Substitutions in a minibinder against a DUF1330 domain-containing protein

A helical arginine stood out in the site on the target, a DUF1330 domain-containing protein from Pseudomonadota, because it met two acidic side chains and an aromatic ring of the 76-residue starting minibinder. All structures and changes in binding described here were computed, not measured.

Target sequence: MSAYVVMIRDRINDNTELETYRHMAPRAREGHAVTSLASYGALEVLEGAPADGVVILQFPSMEDARRWYDSPYYQAARAHRRLAADYRVLIVDGVADTNGTAH

Starting binder sequence: QVDVEETAEVMMEFFEGMSEEELEAFIRRAIKFERRQASTPEGRRDLRLTKQGLLRVAEKRFGERGREIFERALAA

Predicted complex (target, then binder):
Amino acid sequence: MSAYVVMIRDRINDNTELETYRHMAPRAREGHAVTSLASYGALEVLEGAPADGVVILQFPSMEDARRWYDSPYYQAARAHRRLAADYRVLIVDGVADTNGTAH
Amino acid sequence: QVDVEETAEVMMEFFEGMSEEELEAFIRRAIKFERRQASTPEGRRDLRLTKQGLLRVAEKRFGERGREIFERALAA
């Protein structure tokens, strides 16, 4: 069973802080079981408010996602991210595995 | 659970070489931003954690002067 962090960037406010965050964020993944499923690739907003970037990260569980989010390195990076851009960040529990069987 | 002390240690890696004025400016911006978000329980938690972490960074960088610049930034 997987959990997902979805990060939606609505607008950039400070490119200097964004650059700092960009350098820090990859290091924050070290030591965590995380898979990047999408990272600021081309996107199309079909409905709703504008967004200019999306990140989707996969973790083994909600607990693992929260542990990463609360980790010292990510929290340090997050301080810059919050000044850099308007984001919506959420953790969502996934459905059972791709075969529909919970393990 | 956010570990404030360990988070501050990591922040030190990225704030090394920052002057007192630069750190004060960053603290002022961060606190102002988080205050605007503090209308919800989540926003109030973020403000508290930001204050705790940045105070610790200021103290680690500049000792008692760090606390003074933090207090000055808070009063803005």
């Amino acid at each position: 069973m997987s959990a997902y962090v979805v990060m939606i960037r609505d607008r950039i406010n400070d490119n200097t802080e964004l650059e700092t965050y960009r350098h820090m964020a990859p290091r924050a993944r070290e030591g965590h079981a995380v898979t990047s499923l999408a990272s600021y690739g081309a996107l199309e907003v079909l409905e709703g408010a504008p967004a200019d970037g999306v990140v989707i990260l996969q973790f083994p569980s909600m607990e693992d996602a929260r542990r990463w989010y609360d980790s010292p390195y990510y929290q340090a990076a997050r301080a810059h991210r919050r000044l850099a851009a308007d984001y919506r960040v959420l953790i969502v529990d996934g459905v059972a595995d791709t075969n529909g069987t919970a393990h | 659970q956010v570990d404030v002390e360990e988070t501050a240690e990591v922040m030190m890696e990225f704030f090394e070489g920052m002057s007192e004025e630069e750190l004060e400016a960053f603290i002022r911006r961060a606190i102002k931003f988080e205050r605007r978000q503090a209308s919800t329980p989540e926003g109030r938690r973020d403000l508290r954690l930001t204050k705790q972490g940045l105070l610790r960074v200021a103290e680690k960088r500049f000792g008692e002067r760090g606390r003074e610049i933090f207090e000055r930034a808070l009063a803005a």

The binder's first helix lay along target Pro72, Tyr73, Gln75 and Ala76, while its second and third helices converged on that arginine, Arg82. Each step made one substitution in the parent sequence, meaning the best design up to that point.

Predicted binding to the target was reduced after E6F, in the first helix. Binder Glu6 had rested against target Pro72, whereas phenylalanine found no lasting partner. The binder shifted, making new contacts through its second and third helices but losing those of its N-terminus with target Asp70 and Gln75.

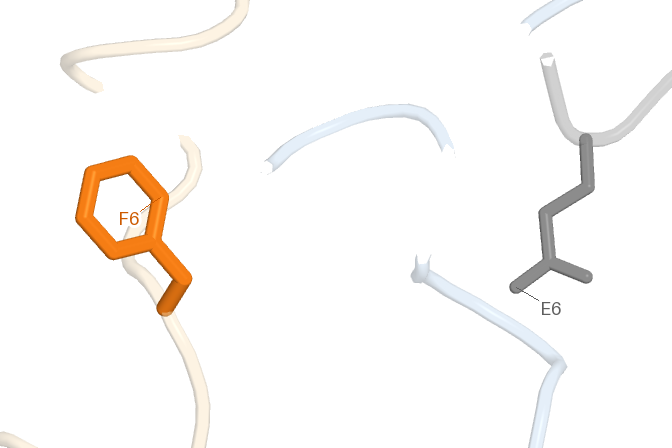
E6F, with the old binder overlaid on the new pose, the old side chain gray and the new one orange; target residues, blue in close-ups, are too distant to appear. Here and below, any dashes link polar atoms that lie close in one sampled model; the text counts only contacts that most of the models share.

The model suggested that F33H, in the second helix, left affinity about where it was. Histidine lay against target Arg82 and Leu83 as phenylalanine had, so a smaller, more polar ring seemed acceptable. The parent sequence was retained.

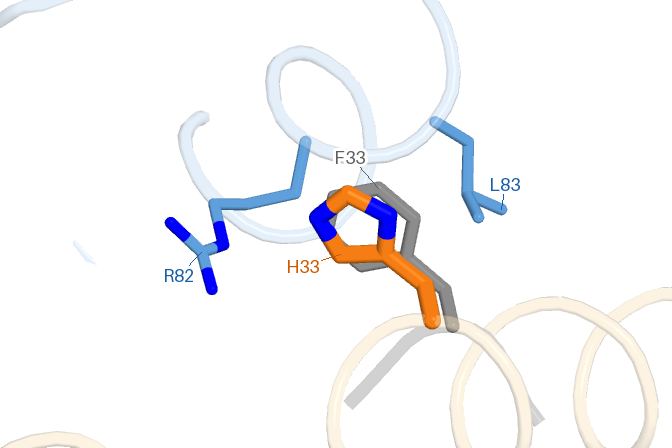
F33H beside target Arg82 and Leu83.

V10A, in the first helix, was predicted to disfavor complex formation. Valine had touched target Pro72, Tyr73 and Ala76; alanine no longer reached Ala76, and binder Phe14 lost contact with target Tyr73. Removing two methyl groups probably left this nonpolar patch underfilled.

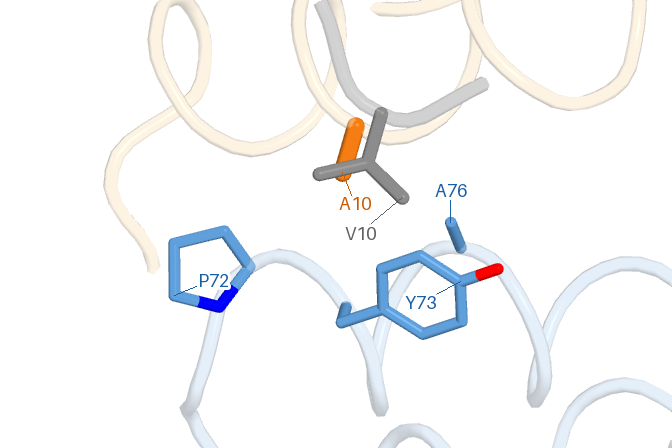
V10A with target Pro72, Tyr73 and Ala76.

After E6I, computed binding was weaker. The contact of binder residue 6 with target Pro72 disappeared, and the binder again shifted and released its N-terminal contacts. New interactions, including a salt bridge from binder Glu34 to target Arg78, apparently did not compensate.

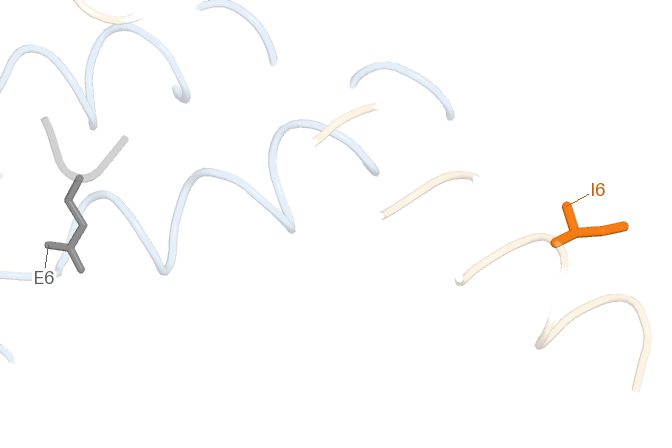
E6I, with the old binder overlaid on the new pose and no target residue near enough to draw.

The model suggested that F14V, in the first helix, lowered affinity. The phenylalanine ring had spanned target Met24 and Tyr73, but valine reached only Met24. Hydrophobicity alone seemed insufficient without the reach of the ring.

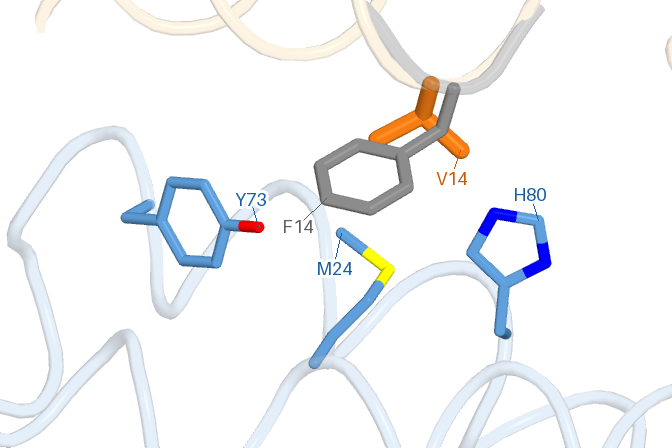
F14V with target Met24, Tyr73 and His80.

E6K was predicted to favor complex formation, and it entered the parent sequence. Lysine lay against target Pro72 just as glutamate had, so the contacts did not explain the gain. A long, flexible, charged side chain may have preserved the placement that phenylalanine and isoleucine disturbed, with positive charge perhaps suiting the surroundings better.

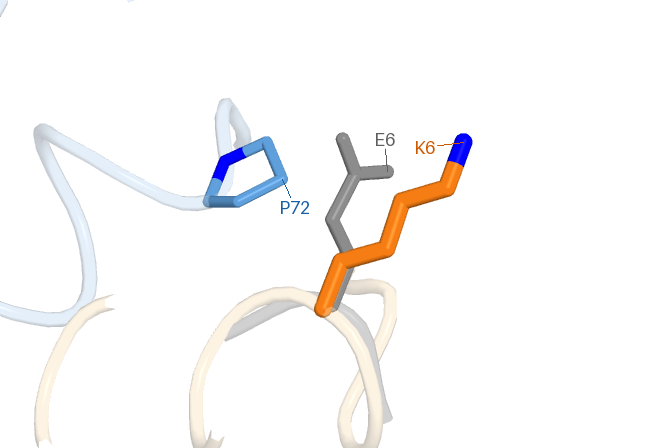
E6K beside target Pro72.

Modelled binding fell sharply after E34L, in the second helix. Binder Glu34 had formed a salt bridge with target Arg82, and with leucine the binder could not be placed reliably. A nonpolar side chain cannot pair with the arginine's charge, which suggested that this bridge helped anchor the complex.

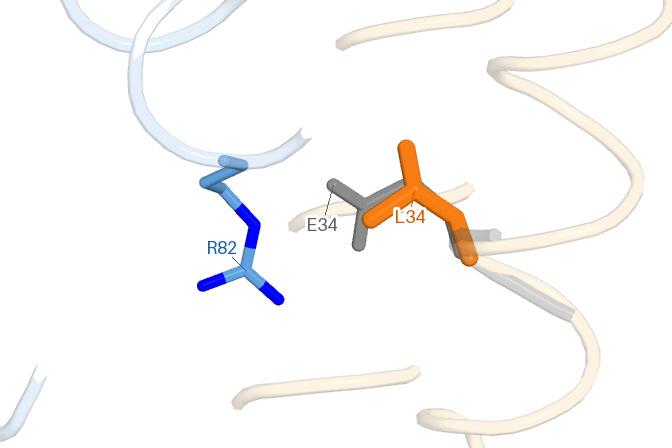
E34L overlaid on the earlier design's pose, with target Arg82.

The model indicated that V10M left affinity far lower than before. Valine's fit against target Pro72, Tyr73 and Ala76 gave way to an uncertain binding arrangement. Taken with V10A, this suggested a snug space, with alanine too small and methionine too long.

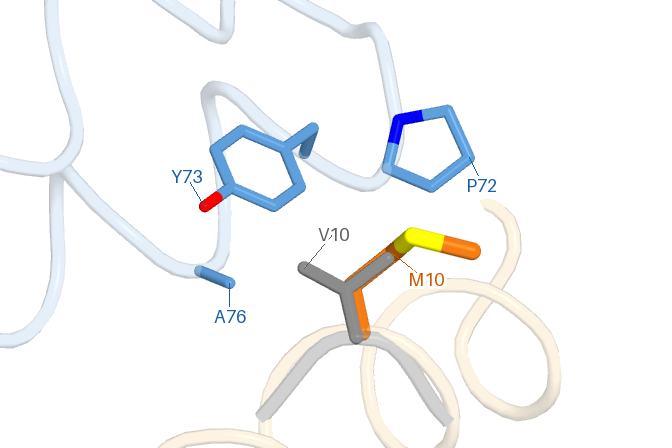
V10M with target Pro72, Tyr73 and Ala76.

F15Y, in the loop after the first helix, was expected to favor complex formation and was carried forward. Tyrosine kept the ring contact with target His80 and added a hydrogen bond to it, while binder Glu13 gained one to target Tyr73. These bonds plausibly outweighed the contacts that binder Arg29 lost with target Asp14 and Leu83.

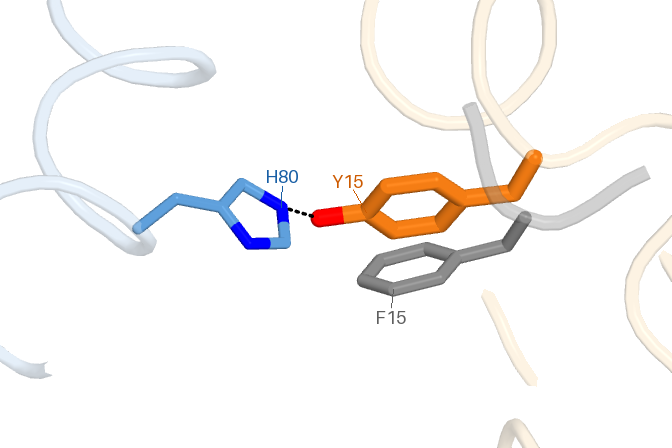
F15Y beside target His80.

Predicted binding after F33Y was essentially unchanged, and the substitution was set aside. Tyrosine covered target Arg82 and Leu83 as phenylalanine and histidine had. Its hydroxyl made no new bond, so the flat ring appeared to be the useful feature.

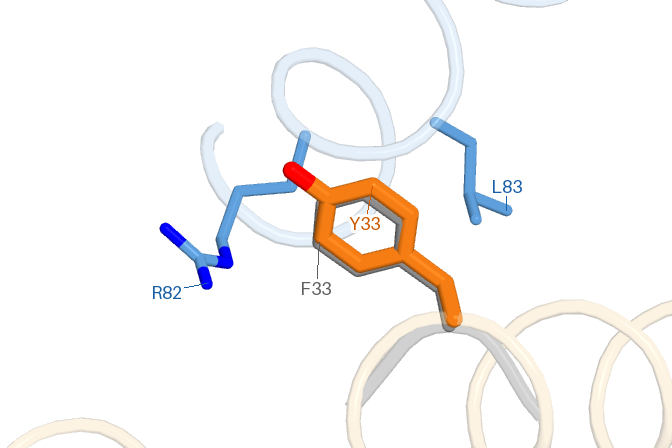
F33Y beside target Arg82 and Leu83.

The model suggested that K51I, in the third helix, left affinity much as it was. Neither lysine nor isoleucine held a persistent contact with the target, and binder Lys51 stayed.

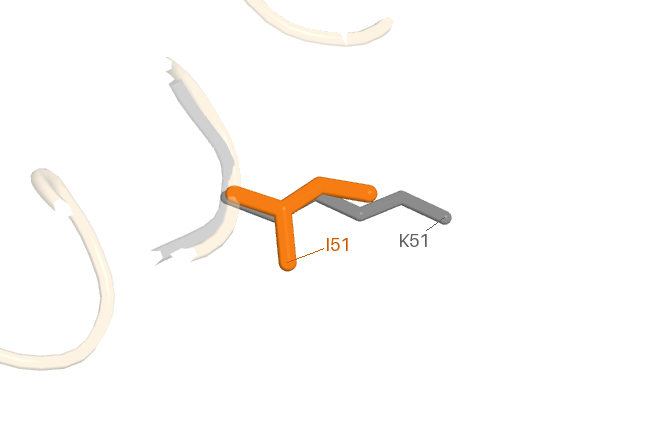
K51I, with no target residue near enough to draw.

F26Y, in the second helix, was predicted to disfavor complex formation strongly. Phenylalanine had sat against target His80 and Leu83; tyrosine kept Leu83 but left His80 and hydrogen-bonded to target Glu17. Binder Arg29 regained its bridge to target Asp14, but binder Glu13 and Tyr15 lost their hydrogen bonds and binder Phe14 parted from target Tyr73. Accommodating the hydroxyl apparently cost more than it returned.

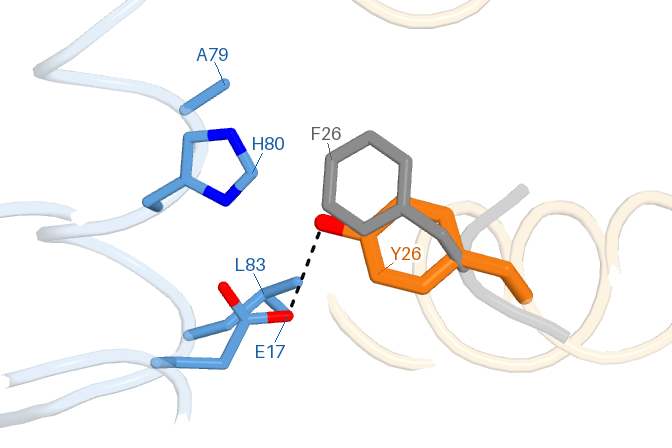
F26Y among target Glu17, Ala79, His80 and Leu83.

Computed binding stayed about level after Q37M, in the second helix. Glutamine and methionine each only grazed target Arg82, probably too lightly for their chemistry to matter, and the parent sequence stood.

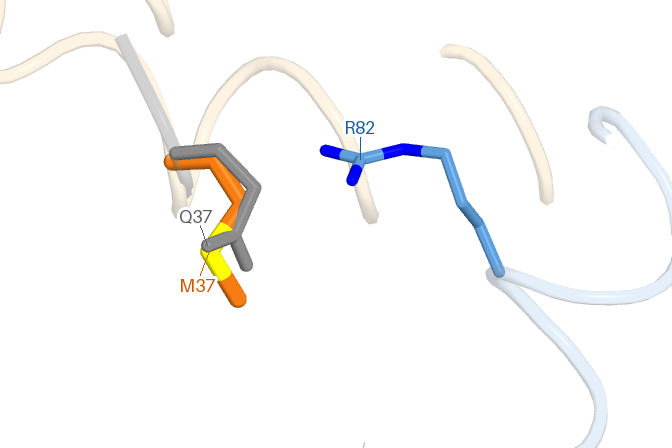
Q37M near target Arg82.

According to the model, R29Y, also in the second helix, greatly lowered affinity. Binder Arg29 had paired with target Glu17, and the variant had no dependable placement on the target. A neutral ring presumably could not replace that charge pair.

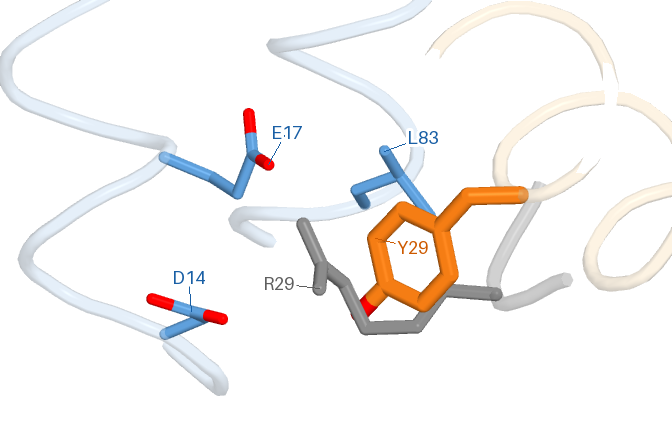
R29Y with target Asp14, Glu17 and Leu83.

G53I, in the third helix, was predicted to favor complex formation and joined the parent sequence. Neither residue touched the target consistently, and binder Glu13 lost a salt bridge to target Arg27, so the contacts offered no explanation. Replacing a flexible glycine may have steadied the helix.

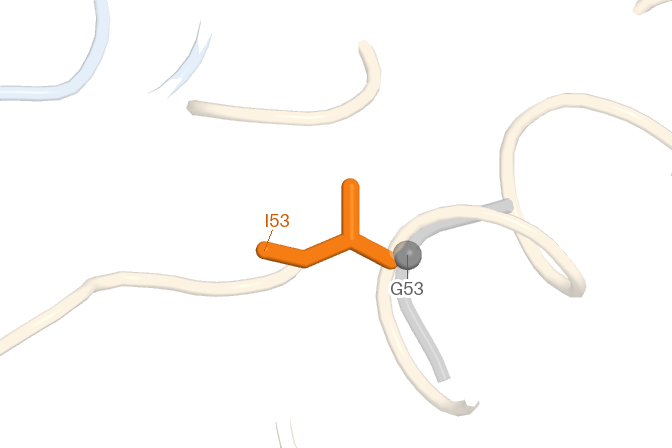
G53I, with no target residue near enough to draw.

Predicted binding after T7V, in the first helix, was about the same. Valine, similar in shape to threonine, kept the contacts with target Gln75 and Ala76 and added Pro72. The extra contact brought no evident benefit, and binder Thr7 remained.

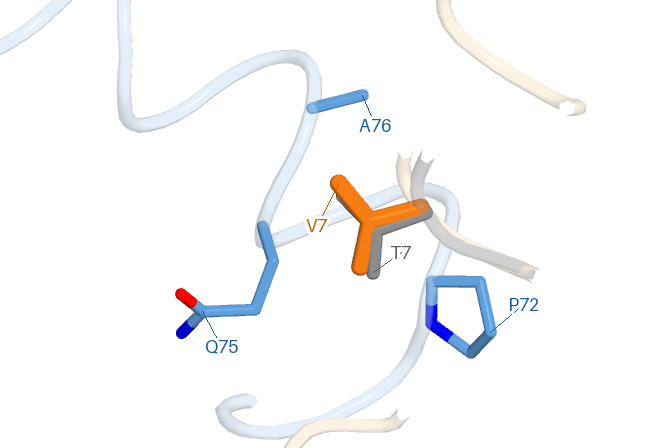
T7V with target Pro72, Gln75 and Ala76.

The best design overall was E6K/F15Y/G53I, which had a confidently modelled interface and far better predicted binding than the starting binder.

Final binder sequence: QVDVEKTAEVMMEFYEGMSEEELEAFIRRAIKFERRQASTPEGRRDLRLTKQILLRVAEKRFGERGREIFERALAA

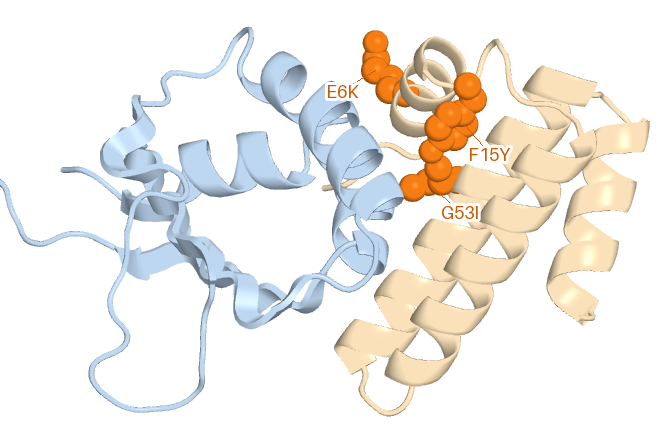
The final complex, with the target pale blue, the binder pale orange and the E6K/F15Y/G53I side chains as orange spheres.

For this target, the predictions favored a closely fitted nonpolar surface flanked by charge pairs. On the binder, that meant a compact valine at 10 against target Pro72, Tyr73 and Ala76, a large ring at 14 spanning target Met24 and Tyr73, and phenylalanine at 26 against target His80 and Leu83. The charge pairs joined binder Arg29 to target Glu17 and binder Glu34 to target Arg82; binder Asp46 also bridged target Arg78 and Arg82, though it was never varied.

A ring hydroxyl was favored at binder position 15, where tyrosine bonded to target His80, made little difference at 33, and was strongly disfavored at 26. The predictions also preferred lysine at 6 and, away from the interface, isoleucine over glycine at 53. They argued against hydrophobic replacements at 6, shortening or lengthening the side chain at 10, shrinking that at 14, and removing the charge at 29 or 34.